# Editing a minibinder against a DUF3576 domain protein

The surface covered by this binder lay on a DUF3576 domain-containing protein from Azospirillaceae. At its center was a loop running into a strand, with a helix on one flank and a second strand on the other. A 73-residue minibinder met it mainly with side chains from three strands. All structures and outcomes described here were computed, and none has been verified by measurement.

Target sequence: MTLSPWMRAGAVAAALLLTGCSSSMAWLGGDPPPDDNSVPAAASPSLVGRGEWRGTLSRAQSTTYLVARNASEWQSLWDLVGTREPGTLPDRLMALGVFSGSRNSSGAGVEIVNTRVEHRDGMRDLLVVEFREFDQAAHMPNGSLTSPYAIVLVDWTDAPVRFAKVP

Starting binder: DDKLSPEQLKSELEKFFGEKEAERIIEKAKASGFSYIAKKKIGDYIVTAYVTYQDEDDEEYYYLNLIFKRLDQ

Computed backbone of the complex, before any changes:
Amino acid sequence: MTLSPWMRAGAVAAALLLTGCSSSMAWLGGDPPPDDNSVPAAASPSLVGRGEWRGTLSRAQSTTYLVARNASEWQSLWDLVGTREPGTLPDRLMALGVFSGSRNSSGAGVEIVNTRVEHRDGMRDLLVVEFREFDQAAHMPNGSLTSPYAIVLVDWTDAPVRFAKVP
Amino acid sequence: DDKLSPEQLKSELEKFFGEKEAERIIEKAKASGFSYIAKKKIGDYIVTAYVTYQDEDDEEYYYLNLIFKRLDQ
Repeated sequence: MTLSPWMRAGAVAAALLLTGCSSSMAWLGGDPPPDDNSVPAAASPSLVGRGEWRGTLSRAQSTTYLVARNASEWQSLWDLVGTREPGTLPDRLMALGVFSGSRNSSGAGVEIVNTRVEHRDGMRDLLVVEFREFDQAAHMPNGSLTSPYAIVLVDWTDAPVRFAKVP
Repeated sequence: DDKLSPEQLKSELEKFFGEKEAERIIEKAKASGFSYIAKKKIGDYIVTAYVTYQDEDDEEYYYLNLIFKRLDQ
């Protein structure tokens, strides 16, 4: 069961092309995810002043918190979003991701509101990632399924991480 | 509800990763204190397990998302 041919015909015959400018349409340096998530990164400073993304759609069906400390994990994080990664993970940074899972509200969202270092006597410092879930359309319920997420870049650290939901 | 016990998580993971690798994934997520991502190629697709570990209010539990991606779309 481990060996199935992944054949797809004519992938090689792709004379590229004619369809226009897919690659040159990378918006403004590729900062936000390009396809399913049109919400740009928040204009306010990120929690650490570096890359930030939020969106209402992802592939996550249940709650997931992720830390991406290398390129492979960074790619996997964006696979969970369901869009192309916006670029390589910068050196000396890592990503924090909060995925709420499926919601039955078009106004459901999540944001990372703070990161802080918690000192613990006799133990390693802890990186605490504070996030908030909200629903901006509480009075307009509908059947629109969402799966909100928030991603931020922070300085790389091998510190243990805790995700904490705040009011 | 999304919360899984270690036994429930193992049951889900071993369907795709086998028992030994499922146990390893659970140990890795717990040892990290937050999450672990595992990938395995199975036939025509890659299975990715996104595992989150939580230890909250004297209760340990997990979250799992399994994503199945066909390699030639």

At the start, binder Y50 lay against target L66, S76 and L80, and binder K39 formed a salt bridge with target D79. Binder T52, Y63 and N65 engaged the target from A60 to Y65, while binder F34 rested on target V67, R69 and V161. Each variant was made from, and compared with, the best design so far, called the working design.

## G43→L/N65→W

Set against the starting design, G43→L/N65→W was predicted to be a far weaker binder. N65, on the binder's third strand, had hydrogen-bonded to target Q61, S62 and T64, whereas loop residue G43 had no steady contact. The variant could not be placed reliably on the target. Tryptophan may have crowded a polar site, or leucine strained the loop; the two effects could not be separated.

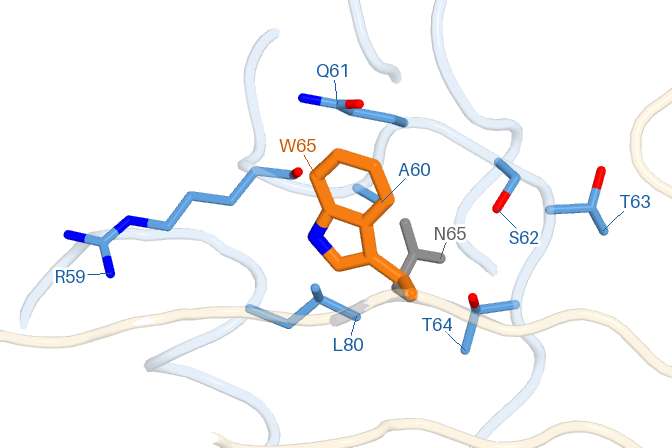
N65→W laid onto the earlier pose near target R59 to T64 and L80, with the old side chain gray, the new one orange and target residues blue. Throughout, dashed lines are the polar contacts of just the one model drawn; a bond that most other predictions lack is treated as absent in the text.

## F34→H

The predicted verdict on F34→H was an improved binder, and it became the working design. In this binder loop, histidine kept the contact with target V67 and exchanged R69 and V161 for F163. The pose shifted, costing hydrogen bonds to target S62 and L80. A smaller, more polar ring may have suited the site, although the contacts did not clearly explain the gain.

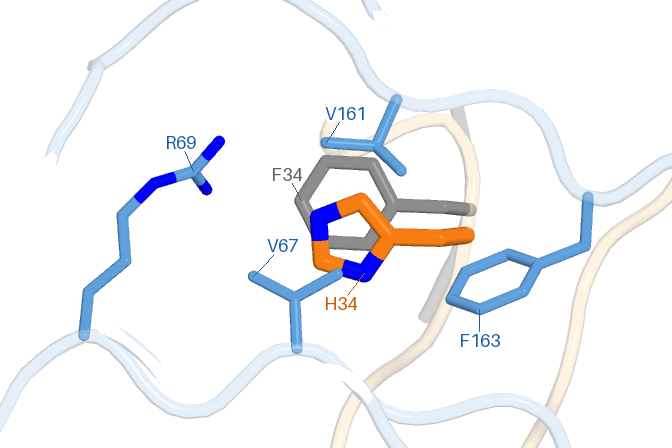
F34→H beside target V67, R69, V161 and F163.

## N65→R

N65→R seemed to diminish predicted affinity sharply. Arginine gave up asparagine's hydrogen bonds to target Q61, S62 and T64 for one to the backbone of target R59, bringing two positive charges close together. Binder K39 also lost its salt bridge as the pose moved. Repulsion probably compounded the loss of polar contacts.

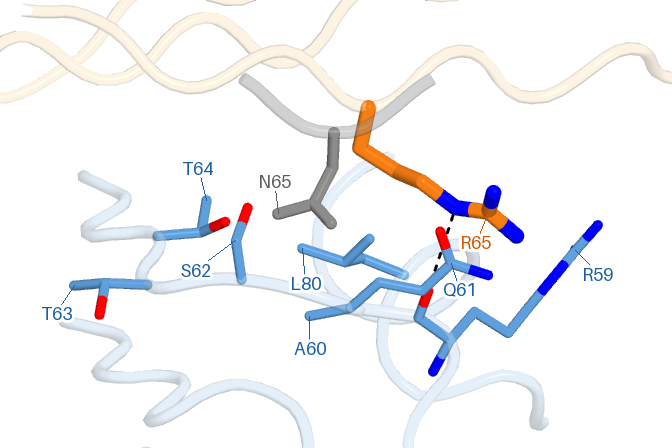
N65→R beside target R59 to T64 and L80.

## K39→R/L64→Y

The modelled complex bearing K39→R/L64→Y was likely no tighter or looser, so the working design stood. On the first strand, arginine only grazed the target helix, without lysine's salt bridge to D79. On the third, the backbone of Y64 gained a hydrogen bond to target S62, as did binder N65. Losses and gains may have cancelled.

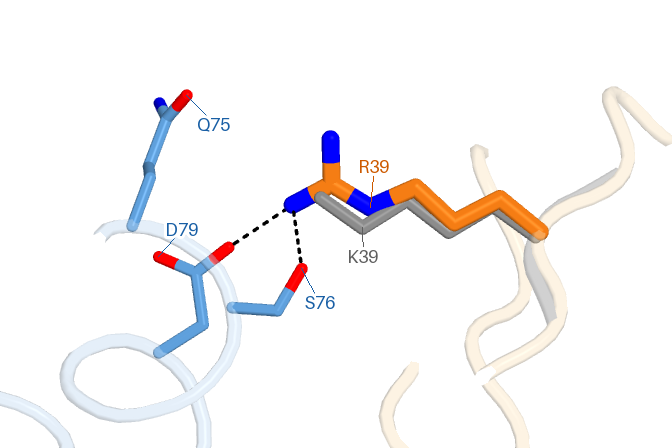
K39→R near target Q75, S76 and D79, with the old binder laid onto the new pose.

## N65→M

Between the working design and N65→M, the better predicted binder was the working design. Methionine lay against target A60 and Q61 but could not reproduce the amide's hydrogen bonds. Its flexible, nonpolar chain apparently offered too little in exchange.

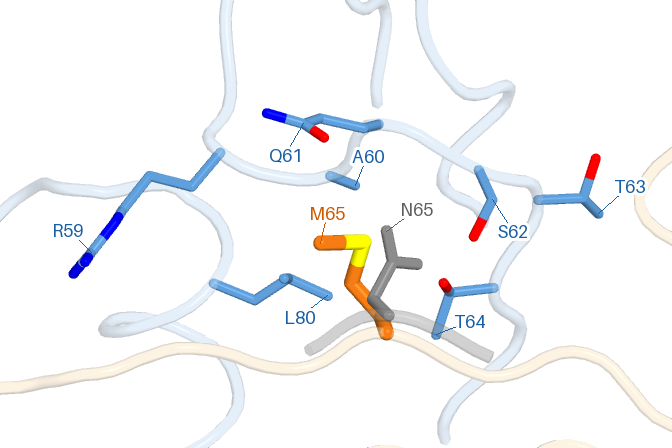
N65→M beside target R59 to T64 and L80.

## N65→L

N65→L yielded a binder expected to grip the target about as firmly as the working design, and was not kept. Leucine also forfeited the hydrogen bonds, but it touched target A60 and reached L80 on the helix. Since methionine had not made that hydrophobic contact, it plausibly supplied the compensation.

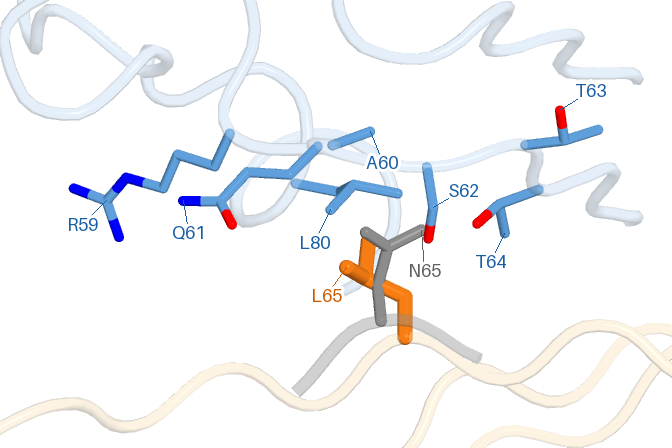
N65→L with target R59 to T64 and L80.

## Y50→L

Set against the working design, Y50→L was a weaker binder in the prediction. From the second strand, leucine still met target L66 and L80, but lost both the packing against S76 and the hydrogen bond to its backbone. Tyrosine's reach and hydroxyl therefore seemed to matter in addition to its hydrophobicity.

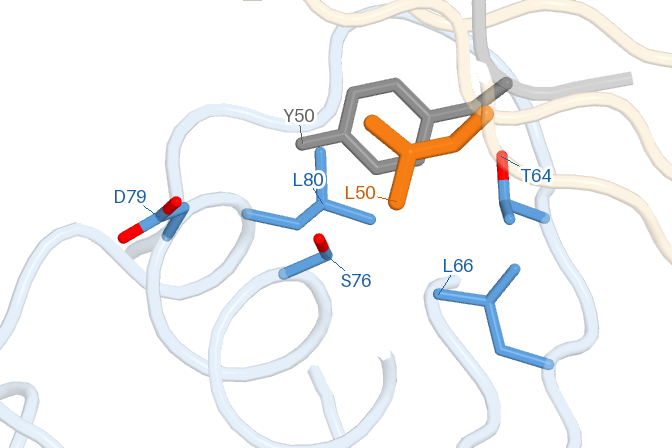
Y50→L among target T64, L66, S76, D79 and L80.

## H34→G

For H34→G, the computed verdict was an improved binder, and the edit was carried forward. Removing the ring ended its packing on target V67 and F163, but neighboring binder G33 formed a backbone-to-backbone hydrogen bond with target V161, and binder L64 regained its bond to target S62. Less bulk probably let the loop approach closely enough for the main chains to pair.

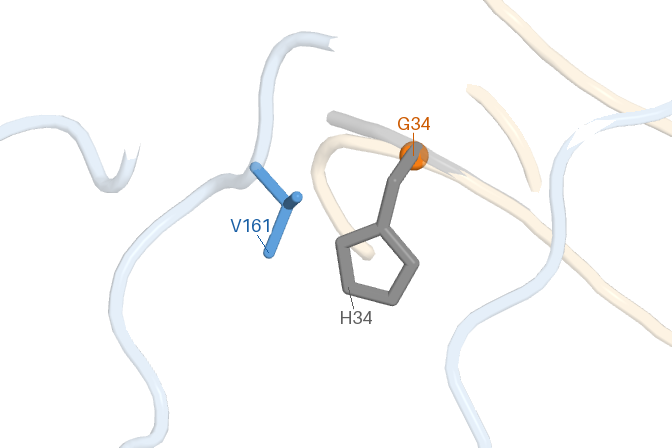
H34→G near target V161, with the old binder laid onto the new pose.

## Q8→E

Q8→E seemed to leave predicted affinity intact and was not adopted. Neither side chain at this position in the binder's first helix made steady contact with the target. Although the pose shifted, the added charge had no evident partner across the interface.

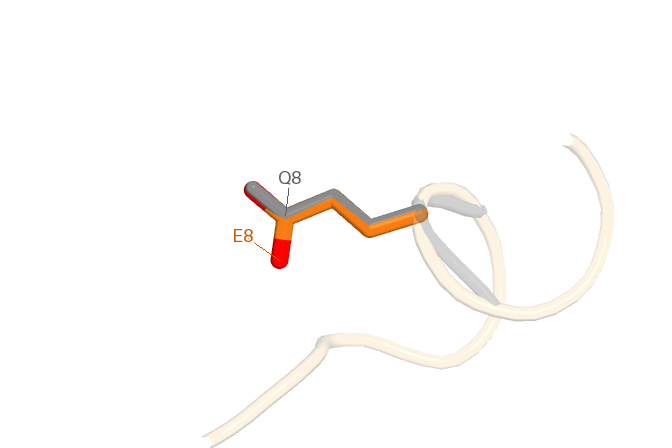
Q8→E, with the old binder laid onto the new pose and no target residue close enough to draw.

## I42→A

With I42→A, the modelled complex was likely about as tight as before, and isoleucine stayed. This first-strand position had no steady target contact in either form. Binder S32 gained a backbone hydrogen bond to target R69 in the shifted pose, without apparent benefit.

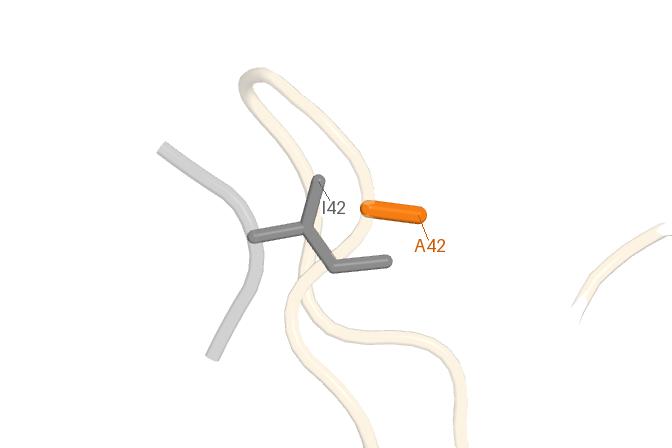
I42→A, with no target residue close enough to draw.

## F68→Y

Of the working design and F68→Y, neither was predicted to bind better, so phenylalanine remained. It had made no steady contact from the third strand, whereas tyrosine lay against target P32 and P33. Aromatic rings often stack well on proline, but neither this contact nor a new bond from binder D55 to target R162 brought a net gain.

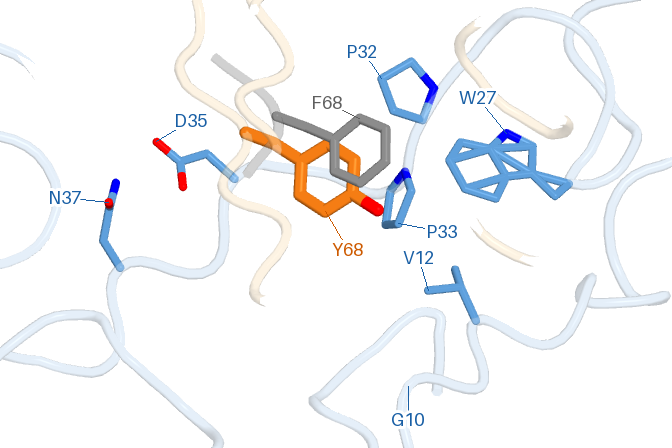
F68→Y with target residues including W27, P32, P33 and N37.

## T52→D/L64→Y

T52→D/L64→Y yielded a binder expected to grip far less firmly. On the second strand, aspartate still touched target Y65 but lost threonine's hydrogen bond to its backbone. Position 64 lost its bond to target S62, and binder G33 and Q54 lost theirs to target V161 and F163. A new salt bridge from binder K69 to target D79 did not rescue the variant.

Because L64→Y had been tolerated in an earlier pairing, suspicion fell on aspartate, which is costly to bury and normally cannot donate a side-chain hydrogen bond. No variant isolated it, however.

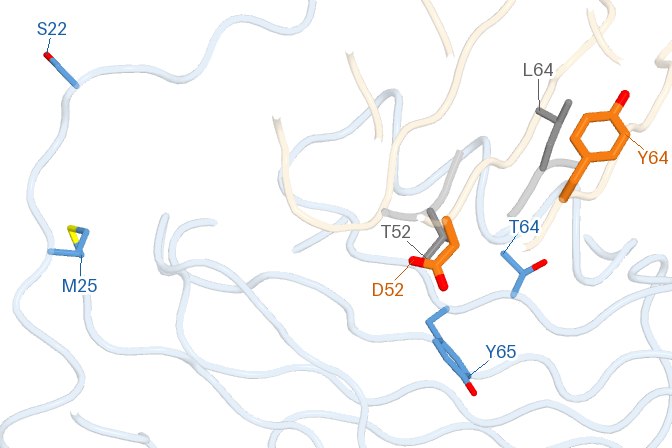
T52→D/L64→Y near target S22, M25, T64 and Y65.

## L64→M/F68→E

Set against the working design, L64→M/F68→E was predicted to be an equivalent binder and was not kept. Methionine only brushed target S62 to T64, losing the backbone bond to S62, and position 68 remained without a steady partner. New packing elsewhere, including binder I37 on target E73, may have offset the loss.

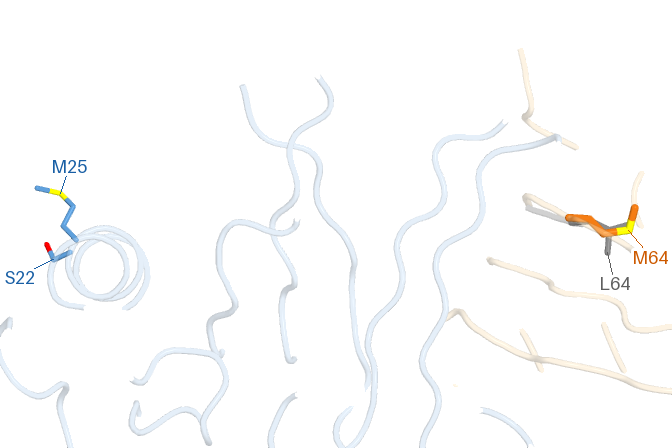
L64→M near target S22 and M25.

## Y63→S

The predicted verdict on Y63→S was a severely impaired binder. Tyrosine had extended from the third strand across target T63 and Y65; serine offered only a hydrogen bond to the T63 backbone. The pose shifted and binder G33 lost its bond to target V161. Despite new contacts elsewhere, the ring's broad surface appeared hard to replace.

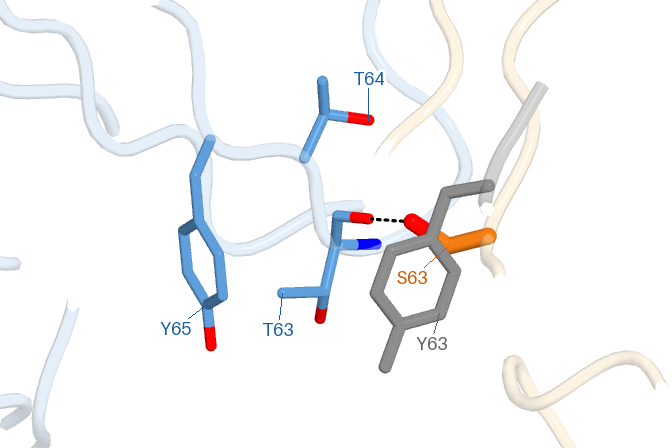
Y63→S beside target T63, T64 and Y65.

## K3→R/I67→V

K3→R/I67→V appeared to leave computed affinity unchanged, and neither edit was retained. Position 3, in the binder's opening loop, had no steady contact before or after. On the third strand, isoleucine had rested against target R59 and L80, which the shorter valine scarcely reached. That packing seemed to tolerate some trimming.

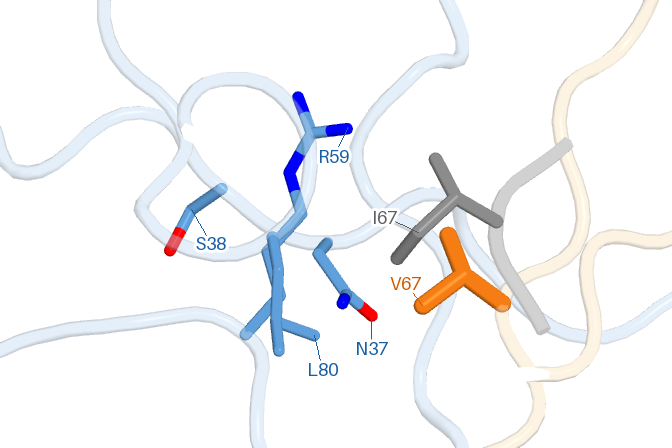
I67→V among target N37, S38, R59 and L80.

## F16→Y/G34→S

The complex bearing F16→Y/G34→S was predicted to be tighter, and this variant became the working design. In the first helix, where phenylalanine had no steady contact, Y16 settled against target W27, as did binder I42. Serine restored packing on target V67 and V161, apparently while staying small enough to preserve the backbone bond of binder G33. Either edit, or both, could have produced the gain.

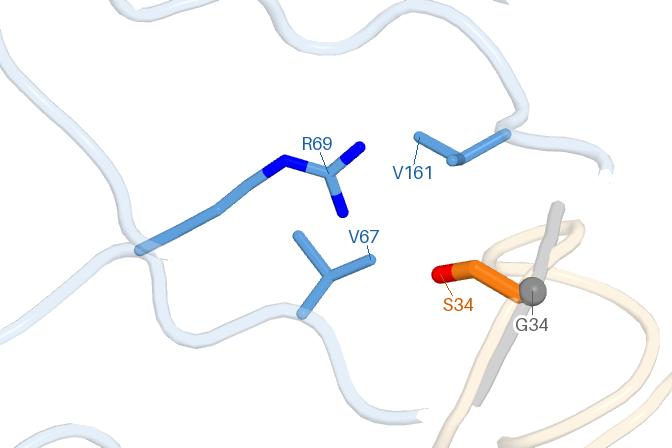
G34→S beside target V67, R69 and V161.

## Q8→E on the Y16/S34 background

Between the new working design and its Q8→E variant, neither emerged as the better predicted binder, so glutamine stayed. Position 8 again lacked a steady target contact with either side chain, consistent with a place outside the interface.

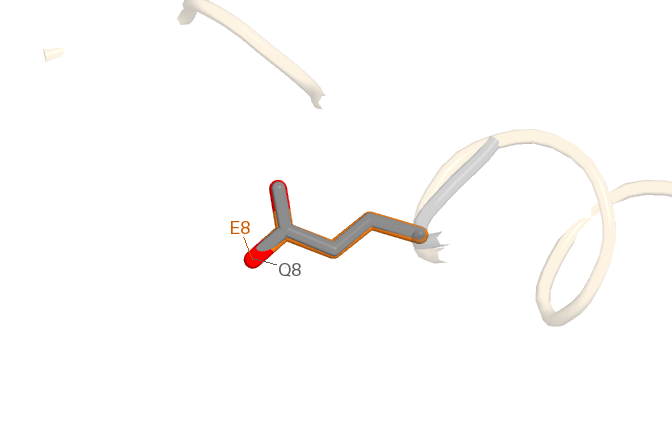
Q8→E, with the old binder overlaid on the new pose and no target residue near enough to show.

## S32→L

S32→L gave a binder modelled to hold the target just as firmly, and was not adopted. From the second helix, serine had skimmed target R69 and P160, and leucine merely skimmed P160. The larger side chain apparently found nowhere to bury itself. Binder Y45 also slipped off target D36, at no clear cost.

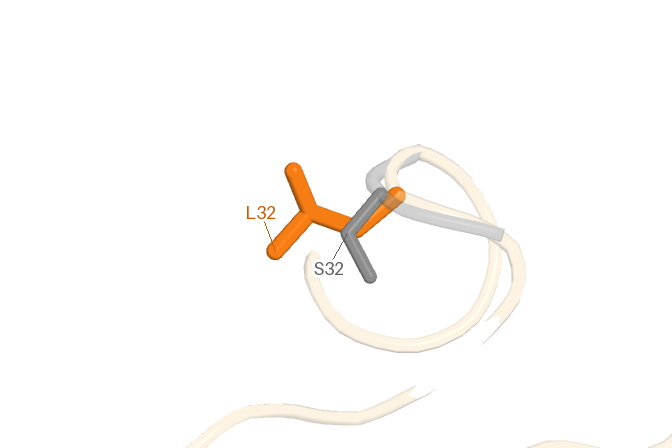
S32→L, with no target residue close enough to draw.

## S35→A/R70→K

Set against the working design, S35→A/R70→K was predicted to be a weaker binder. On the first strand, alanine kept the contact with target L66, but serine's hydrogen bond to the V67 backbone gave way to a main-chain bond with Y65. On the third, R70 had held target D36 through packing and a backbone hydrogen bond, while lysine only grazed target T19 and C21. These conservative edits came with a different pose, and neither could be blamed alone.

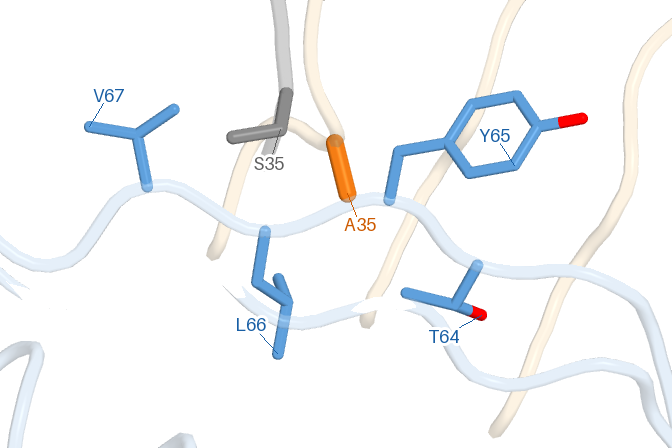
S35→A beside target T64, Y65, L66 and V67.

## The final design: F16→Y/F34→S

The best design overall was the F16→Y/G34→S variant, predicted to bind far better than the start and with a confidently modelled interface. It differed from the start only at binder positions 16 and 34, the latter having passed through histidine and glycine to serine.

Final binder: DDKLSPEQLKSELEKYFGEKEAERIIEKAKASGSSYIAKKKIGDYIVTAYVTYQDEDDEEYYYLNLIFKRLDQ

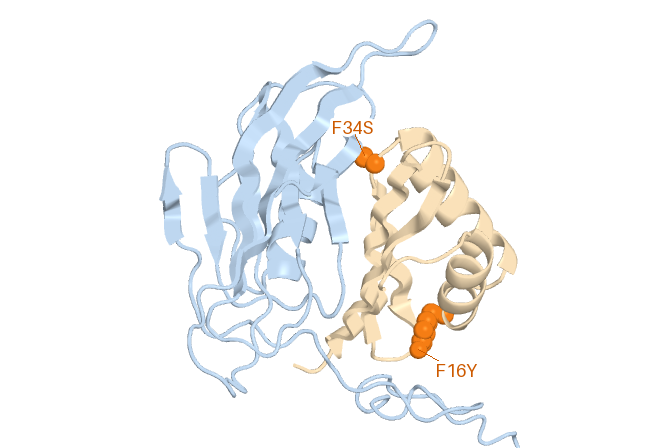
The final complex, with the target pale blue, the binder pale orange and the changed side chains, Y16 and S34, as orange spheres.

## What this target wants from a binder

The predictions favored two binder tyrosines at the center of the interface: Y50, spanning target L66, S76 and L80, and Y63, covering target T63 and Y65. Beside them, position 65 did well with asparagine, bonding to target Q61, S62 and T64, or with leucine, reaching target L80. On less direct evidence, they favored keeping the hydroxyls of binder S35 and T52 against the backbone of the target strand, and binder R70 against target D36.

At the edges, they favored a small residue at binder position 34, which appeared to let G33 pair with the backbone of target V161. Binder Y16 against target W27 was favored together with S34, though it was never tested alone. Binder positions 3, 8, 32, 39, 42, 64, 67 and 68 each tolerated an edit in at least one variant, although I42 was tested before it met target W27.

The predictions argued against a bulky ring at binder position 34, against shrinking Y50 or Y63, and against methionine or especially arginine at position 65, close to target R59. Tryptophan at 65 and aspartate at 52 were also suspect, though each was seen only alongside another edit.